# Side-chain replacements in a nanobody modelled against a viral peptidase

The target is a peptidase from a viral metagenome, possibly a single domain of it: MKTKKQILNKKVTEAFVKKNTWFSGTTRMNLGWGNGYVVIPKGHKLHGKSYDEIHNLIPSLRVNGGLTFSKDANNLDWDELPENSKDGWVVGFDTVRYGDTFERWSKENVIAEAEKLKKQLEKYV

The starting binder is a nanobody, numbered sequentially rather than by an antibody scheme: QVQLVETGGGLVQPGGSLRLSCTASGFTIEDYASTWYRQAPGKQRELVAVIASMPGRTNYTDSVRGRFTISRDNTKNMVYLQMNSLKPEDTAVYYCNVDEVTSWGQGTQVTVSS

Here is the predicted structure of the unmutated complex.
């Protein structure tokens, strides 16, 4: 039986968010607060898959506008990356679609959407 | 070291066109959202256009929608702003920016004058 640490390392782990930098000042463009992401651990079946491949593997996957980001965590220089992201695979969605608004996609709502994404990915065996 | 350099500004008559370029160095531009801002004399800097990271979804402020196009060339690590049907109210210094960059370049002056 694998240890708790080994089991957690194979699980889709942390959801995180990244603020859209244009909201650090006043703007007339009403878009979402930021984007949401999930780190997929090394060894998970979804690790290394493009966002299109993941949608093909999980046709029921639902997230704002579909997944629009997929990249090796080691190739990202983001302060928002969780500590356990080394060798992980990052997937995510944006809130820059026509019709996305700050009211609909507040920080709290982006966090909630990222957590929903995490749960859907965790169900994939 | 992260650097952003704006070029392509100039003097143009109303109804004319200009293409602005933003050359990025020190990072991979497609990993971040890229933006164009402008600042007219005596006014606050305002966001004009945004291009998301992958897959490059775009959005615009209402005053330029349908006239300006933001785009990105990932192989050249560059962002562009194609400005068509220019109006005197588009006169400003234009700046590009990328997510988490805290400093502004010199910008590029666009002057639309009859």
């Amino acid at each position: 039986m694998k240890t708790k640490k080994q089991i957690l390392n194979k699980k889709v782990t942390e959801a995180f968010v990244k603020k859209n930098t244009w909201f650090s000042g006043t703007t007339r463009m009403n878009l979402g607060w930021g984007n949401g992401y999930v780190v997929i651990p090394k060894g998970h079946k979804l690790h290394g898959k493009s966002y299109d491949e993941i949608h093909n593997l999980i046709p029921s996957l639902r997230v704002n506008g579909g997944l629009t980001f997929s990249k090796d965590a080691n190739n990202l220089d983001w302060d928002e990356l969780p500590e356990n992201s080394k060798d992980g695979w990052v997937v995510g969605f944006d809130t820059v679609r026509y019709g996305d608004t700050f009211e609909r996609w507040s920080k709290e709502n982006v966090i909630a959407e990222a957590e929903k994404l995490k749960k859907q990915l965790e169900k994939y065996v | 070291q992260v650097q952003l350099v704006e070029t392509g500004g100039g003097l143009v008559q109303p109804g004319g066109s200009l293409r602005l370029s933003c050359t990025a160095s020190g990072f991979t531009i497609e990993d971040y959202a890229s933006t164009w801002y402008r600042q007219a004399p005596g006014k606050q800097r305002e966001l004009v256009a945004v291009i998301a990271s992958m897959p490059g979804r775009t959005n615009y402020t209402d005053s330029v929608r349908g006239r300006f196009t933001i785009s990105r060339d990932n192989t050249k690590n560059m962002v562009y702003l194609q400005m068509n049907s220019l109006k005197p109210e588009d006169t400003a210094v234009y700046y590009c920016n990328v997510d988490e960059v805290t400093s502004w370049g010199q910008g590029t002056q666009v002057t639309v004058s009859s």

The site combines target strands bearing Lys18 and Thr68 to Lys71 with loops bearing Trp22, Trp78 and Asp94 to Tyr98. All structures and binding outcomes here are computed, not measured. Each design is compared with its parent, the best sequence up to that point.

## 1. Positions 52 and 55

Ala52→Met and Pro55→Ser in CDR2 make predicted binding much stronger. Ala52 touches only target Val96, whereas the longer methionine also reaches Trp22 and Asp94. Serine supplies the backbone NH that proline lacks, and a main-chain hydrogen bond forms with target Thr68. The binder's Asp31 also gains a backbone bond to target Trp78. Either replacement could contribute, and both are carried forward.

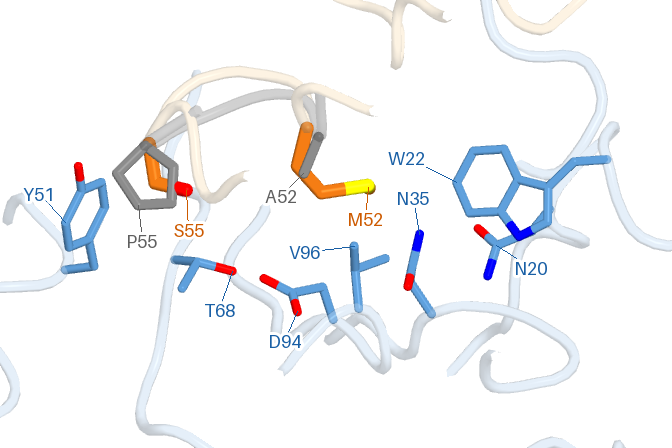
Ala52→Met and Pro55→Ser near target Trp22, Thr68 and Val96, with old side chains gray, new ones orange and target residues blue. Only one of the repeated predictions is pictured each time, with dashes for its possible hydrogen bonds; the text counts only contacts that most of the models share.

## 2. Positions 31, 54 and 100

With Asp31→Tyr, Met54→Asp and Glu100→Asp, predicted affinity increases. Tyr31 in CDR1 gives up a salt bridge to target Lys71 but adds contact with Asn75. Asp54 and the binder's Glu30 now pair with that lysine, plausibly compensating, and Asp54 also bonds to the target's Ser70 backbone. In CDR3, Asp100 keeps the bridge to target Lys18 and adds a backbone bond to Thr21. This becomes the parent.

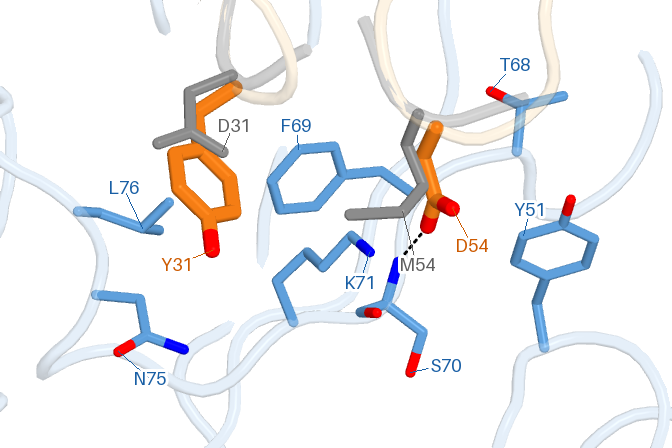
Met54→Asp and Asp31→Tyr with target Ser70, Lys71 and Asn75.

## 3. Positions 54 and 57

Asp54→Glu with Arg57→Ile gives a far poorer predicted binder. Glu54 still bonds to target Ser70 but, despite its charge, forms no bridge to Lys71. Arg57 in CDR2 pairs with target Asp94, bonds to the Gly65 backbone and lies against Val96 and Arg97; isoleucine keeps only the Arg97 contact. Losing both ion pairs is a likely cause.

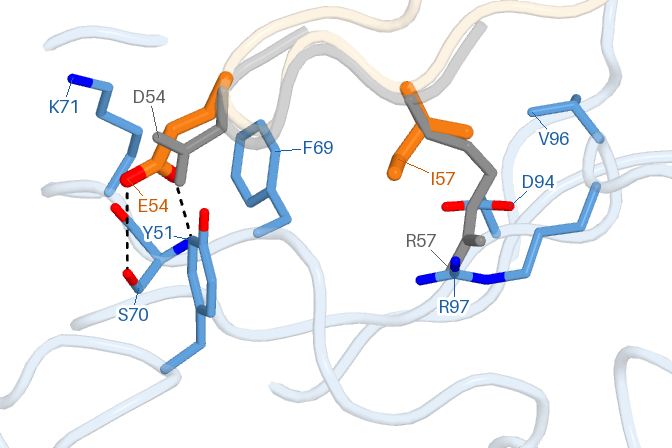
Asp54→Glu and Arg57→Ile with target Lys71, Asp94 and Arg97.

## 4. Positions 57 and 59

The design carrying Arg57→Gln and Asn59→Lys underperforms in silico. Shorter and uncharged, glutamine retains only the contact with target Arg97. Lys59 touches target Leu31 and Val96 but loses asparagine's hydrogen bonds to the Val96 and Arg97 backbone. Polarity alone seems insufficient for this pair.

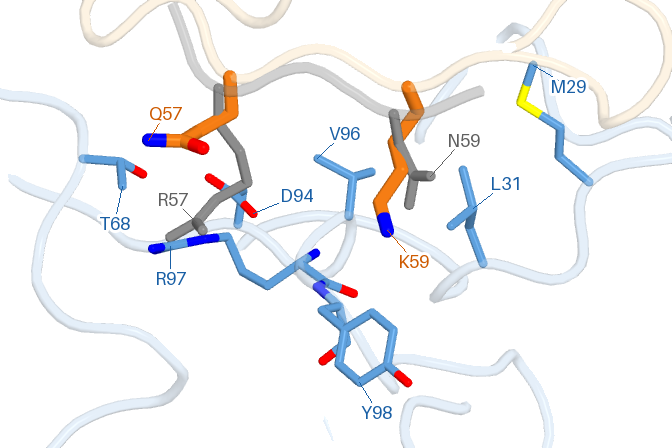
Asn59→Lys and Arg57→Gln with target Leu31, Asp94, Val96 and Arg97.

## 5. Positions 50 and 54

Val50→Met and Asp54→Leu are predicted to be very damaging. In the parent, Val50 rests against target Trp22 and Val96, while Asp54 bonds to Ser70 and Lys71. Methionine adds bulk and leucine cannot make those bonds, but the complex is too uncertain for new contacts to be read.

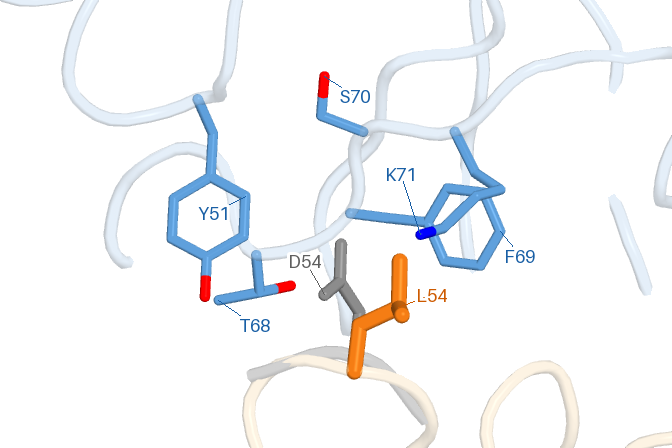
Asp54→Leu with target Phe69, Ser70 and Lys71.

## 6. Positions 54, 57 and 99

After Asp54→Glu, Arg57→Leu and Asp99→Leu, predicted affinity decreases sharply. Glu54 again misses the bridge to target Lys71, and Leu57 touches Val96 and Arg97 without pairing with Asp94. Leu99 in CDR3 lies against target Asn20, Thr21 and Trp22 but forfeits aspartate's hydrogen bonds to Thr21. Nonpolar contact apparently fails to repay these losses.

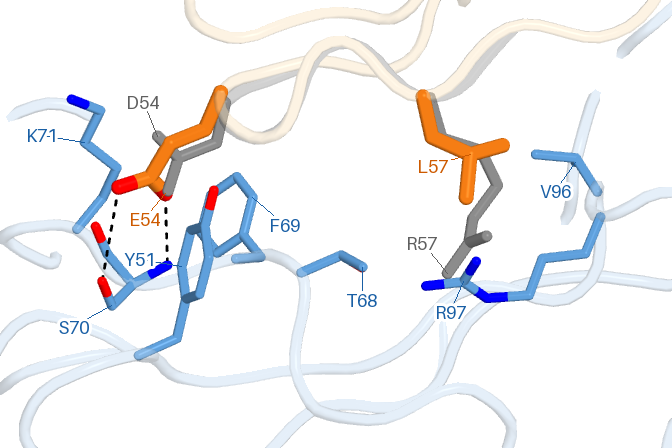
Asp54→Glu and Arg57→Leu with target Lys71, Val96 and Arg97.

## 7. Positions 55 and 59

Predicted binding is much weaker with Ser55→Gly and Asn59→Gly. No reliable arrangement of the complex emerges. Glycine removes the side chains that meet target Thr68 and the Val96–Arg97 backbone, and two glycines may also loosen CDR2.

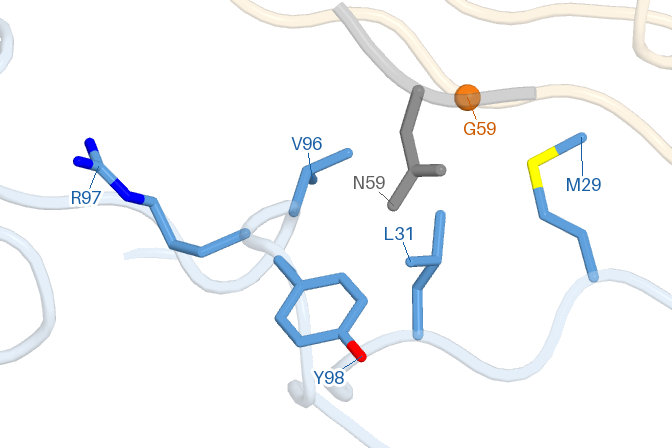
Asn59→Gly with target Met29, Val96 and Arg97.

## 8. Positions 53 and 99

Ser53→Pro together with Asp99→Gln outperforms the parent in silico. Proline keeps serine's contact with target Phe69 and may stiffen CDR2. Gln99 leaves target Thr21 and Trp22 to lie along Lys18 and bond to the Lys19 backbone, an exchange perhaps allowed by its greater length. The two effects are not separated, and both replacements enter the parent.

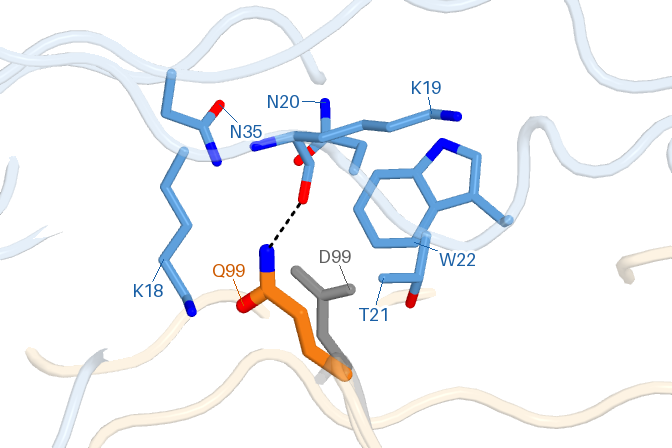
Asp99→Gln with target Lys18, Lys19 and Thr21.

## 9. Positions 53 and 100

Pro53→Val and Asp100→Glu yield a poorer predicted binder. Valine still meets target Phe69, and glutamate preserves the bonds to Lys18 and Thr21. Only the contact of the binder's Gln99 with target Lys18 disappears, so the contacts explain little.

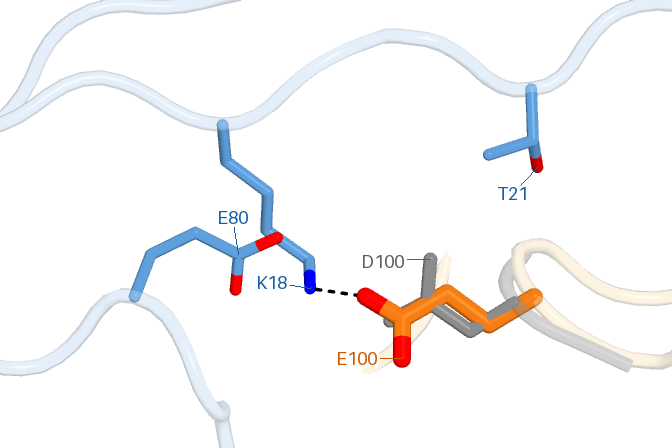
Asp100→Glu with target Lys18, Thr21 and Glu80.

## 10. Positions 54 and 57

Combining Asp54→Leu with Arg57→Glu greatly decreases predicted affinity. Leu54 touches target Phe69 and Lys71 but makes no polar bonds. Glu57 pairs with target Arg97, replacing a like-charge neighbour with an opposite one, yet loses Asp94 and Gly65. The binder's backbone bonds to target Trp78 and Thr68 also vanish, suggesting a wider disturbance.

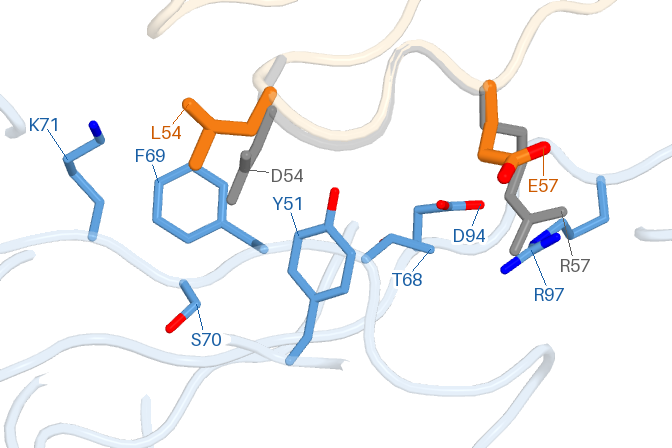
Asp54→Leu and Arg57→Glu with target Lys71, Asp94 and Arg97.

## 11. Positions 32 and 54

Tyr32→Gln and Asp54→Ser are predicted to be tolerated, with no clear gain, so the parent stands. Tyr32 in CDR1 contacts target Lys18 and Trp78 and bonds to Asp77; glutamine only grazes them. Ser54 loses the Lys71 bridge but keeps the bond to the target's Ser70 backbone. That bridge therefore seems dispensable here, and cannot alone explain the earlier declines.

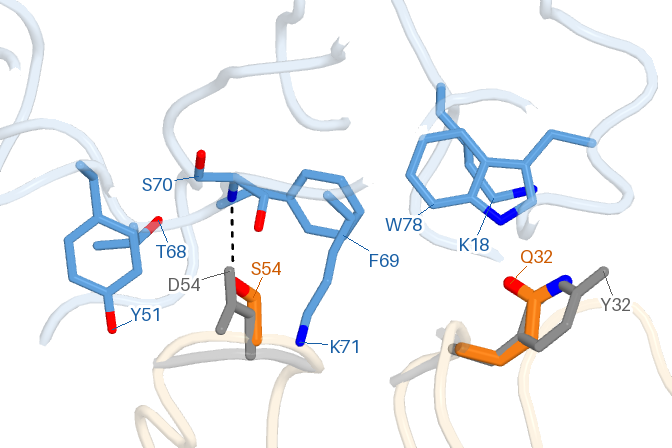
Asp54→Ser and Tyr32→Gln with target Ser70, Lys71 and Trp78.

## 12. Positions 50, 57 and 59

Val50→Met, Arg57→Phe and Asn59→Tyr leave predicted binding far weaker. Met50 keeps valine's partners. Phe57 lies against target Thr68 and Arg97, and Tyr59 spreads over Met29, Leu31, Val96 and Tyr98. The rings find new surface, but probably not enough to offset the lost Asp94 bridge and bonds to the target backbone.

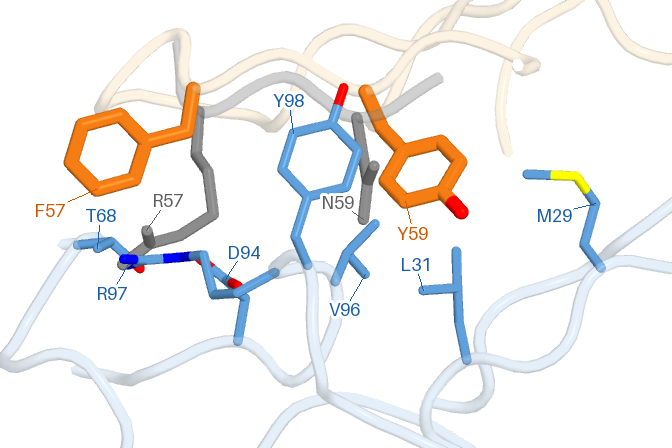
Arg57→Phe and Asn59→Tyr with target Met29, Asp94, Arg97 and Tyr98.

## 13. Positions 53 and 55

Predicted affinity is essentially unchanged by Pro53→Ser and Ser55→Met, and neither is retained. Ser53 still touches target Phe69. Met55 adds contact with target Tyr51 and keeps the main-chain bond to Thr68, which is consistent with the backbone mattering more than a particular side chain there.

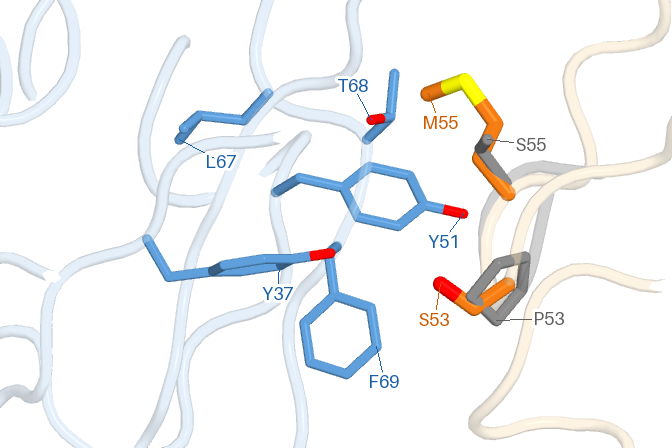
Ser55→Met and Pro53→Ser with target Tyr51, Thr68 and Phe69.

## 14. Positions 59 and 100

With Asn59→Gly and Asp100→Asn, the nanobody underperforms in silico. Gly59 only brushes target Met29 and loses the bonds to Val96 and Arg97. Asn100 reduces the salt bridge with target Lys18 to a hydrogen bond and loses Thr21. Removing a negative charge near target Glu80 apparently does not compensate.

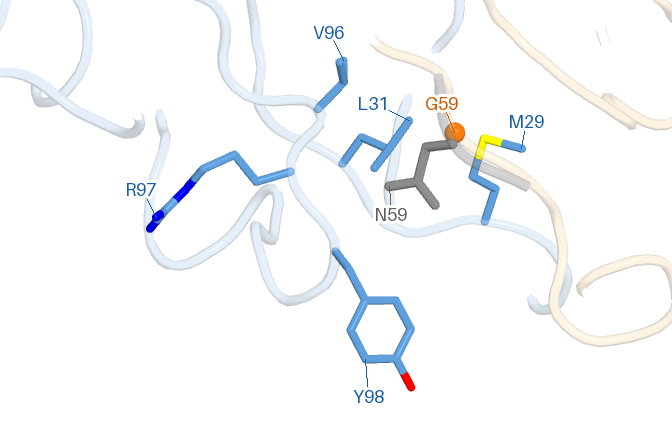
Asn59→Gly with target Met29, Val96 and Arg97.

## 15. Positions 32, 54 and 57

Tyr32→Ser, Asp54→Ser and Arg57→Trp weaken predicted binding. Ser32 makes no lasting contact, Ser54 keeps its bond to target Ser70, and Trp57 touches only Arg97. New bonds form elsewhere, to target Asn75 and Trp22, while the one to Trp78 is lost. Since design 11 tolerates Ser54 and the removal of Tyr32, losing the arginine is the likeliest cause.

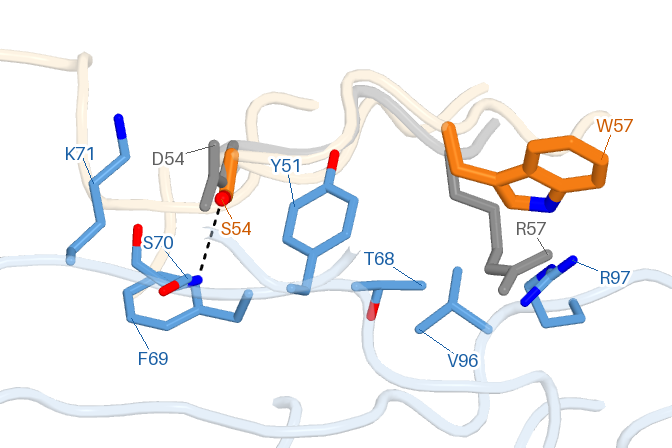
Asp54→Ser and Arg57→Trp with target Ser70, Lys71 and Arg97.

## 16. Positions 54 and 100

The pairing of Asp54→Gln and Asp100→Gly is predicted to be severely damaging. Bonds to target Ser70 and Thr21 survive, but both replacements remove a bridge to a target lysine, Lys71 and Lys18 respectively. Backbone bonds to target Trp78 and Thr68 also go, which may explain the size of the decline.

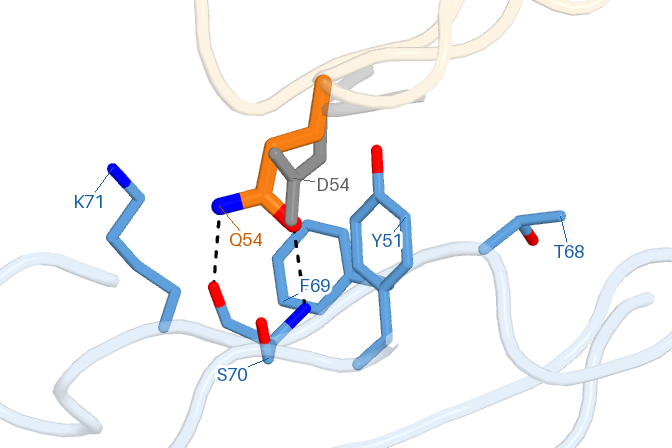
Asp54→Gln with target Phe69, Ser70 and Lys71.

## 17. Positions 32 and 50

Tyr32→Phe with Val50→Pro performs about as well as the parent in silico and is not adopted. Phenylalanine keeps contact with target Lys18 and Trp78, though it lacks the hydroxyl to bond to Asp77. Pro50 stays against target Trp22 and exchanges Val96 for Met29, so another compact nonpolar residue appears to serve.

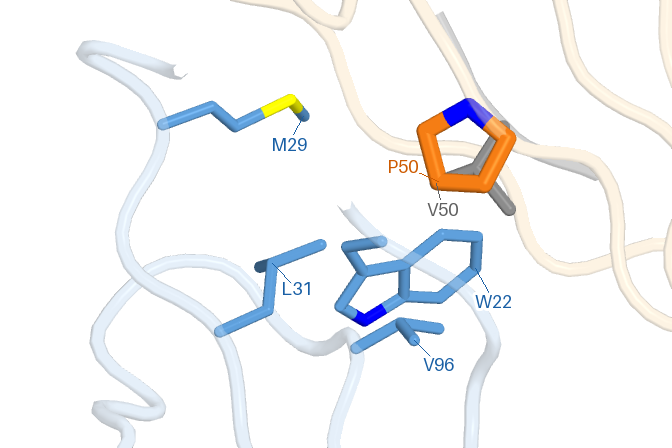
Val50→Pro with target Trp22, Met29 and Val96.

## 18. Positions 33, 53 and 100

Ala33→Leu, Pro53→Asp and Asp100→Gln produce a much poorer predicted binder. Leu33 in CDR1 still meets target Trp22, and Asp53 still meets Phe69, now placing a charge beside that ring. Gln100 scarcely reaches target Lys18, and the binder's Arg57 loses close packing with target Asp94 and Val96. Added bulk, misplaced charge and the lost Lys18 bridge could each contribute.

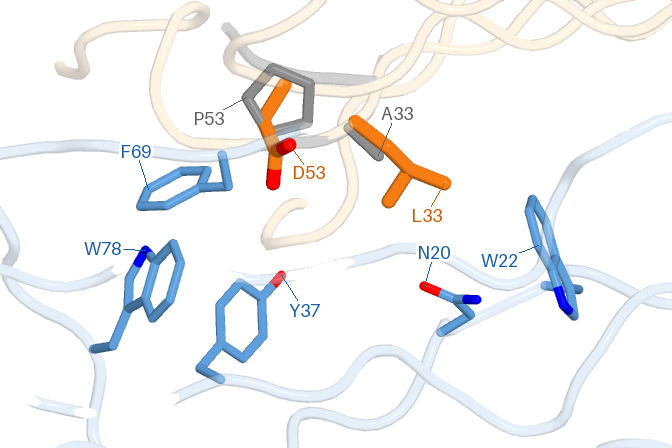
Pro53→Asp and Ala33→Leu with target Trp22 and Phe69.

## 19. Positions 54, 100 and 102

Predicted affinity decreases with Asp54→His, Asp100→Ser and Thr102→Asp. His54 keeps the bond to target Ser70 but not the Lys71 bridge. Ser100 loses target Lys18, as does the binder's Gln99. Position 102 in CDR3 makes no consistent contact before or after, so its new charge does not appear to substitute for Asp100.

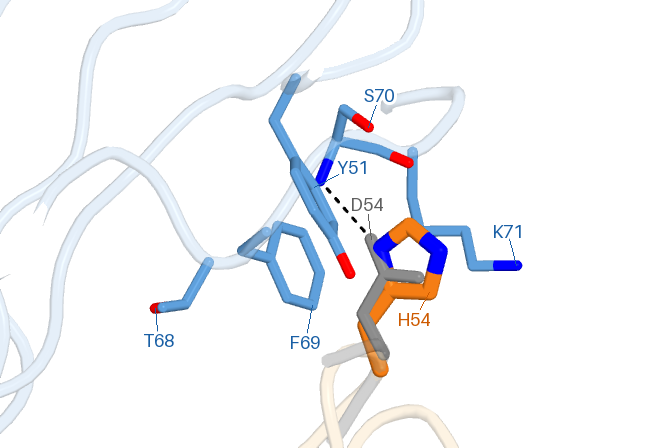
Asp54→His with target Tyr51, Ser70 and Lys71.

## What the predictions favor

The best sequence is design 8, a far better predicted binder than the starting nanobody, with a confidently modelled interface: QVQLVETGGGLVQPGGSLRLSCTASGFTIEYYASTWYRQAPGKQRELVAVIMPDSGRTNYTDSVRGRFTISRDNTKNMVYLQMNSLKPEDTAVYYCNVQDVTSWGQGTQVTVSS

It carries Tyr31, Met52, Pro53, Asp54, Ser55, Gln99 and Asp100.

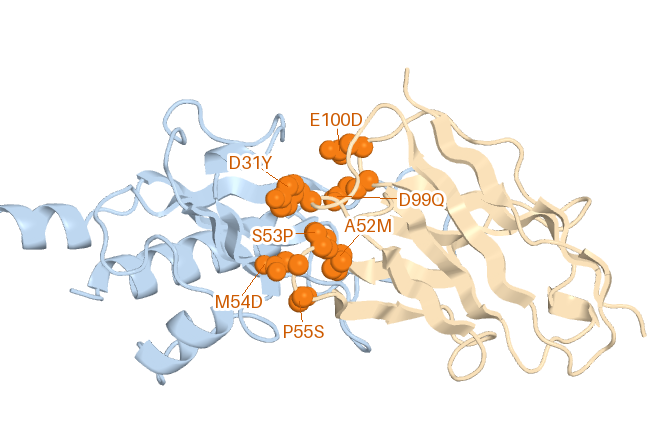
The whole final complex, with the target pale blue, the binder pale orange and side chains that differ from the start as orange spheres.

Because replacements always come in groups, preferences at single positions are inferences. CDR2 carries much of the modelled interface. The predictions favor arginine at 57, reaching target Asp94 and Gly65, and asparagine at 59, bonding to the target's Val96–Arg97 backbone. Every design replacing either fares worse. Position 54 suits a short polar residue, aspartate or serine, that bonds to target Ser70, and position 55 suits serine or methionine with a main-chain bond to target Thr68.

Around target Trp22 and Val96, the favored arrangement is Met52 with compact residues at 33 and 50. Tyr31 covers target Lys71, Asn75 and Leu76, while positions 32 and 53 allow some variation. In CDR3, Gln99 and Asp100 together engage target Lys18, and every design that neutralizes position 100 has weaker predicted binding.

The predictions argue against trading these polar bonds for hydrophobic bulk, reversing the charge at 57, putting larger residues in place of Asp54, or introducing glycine at 55 and 59.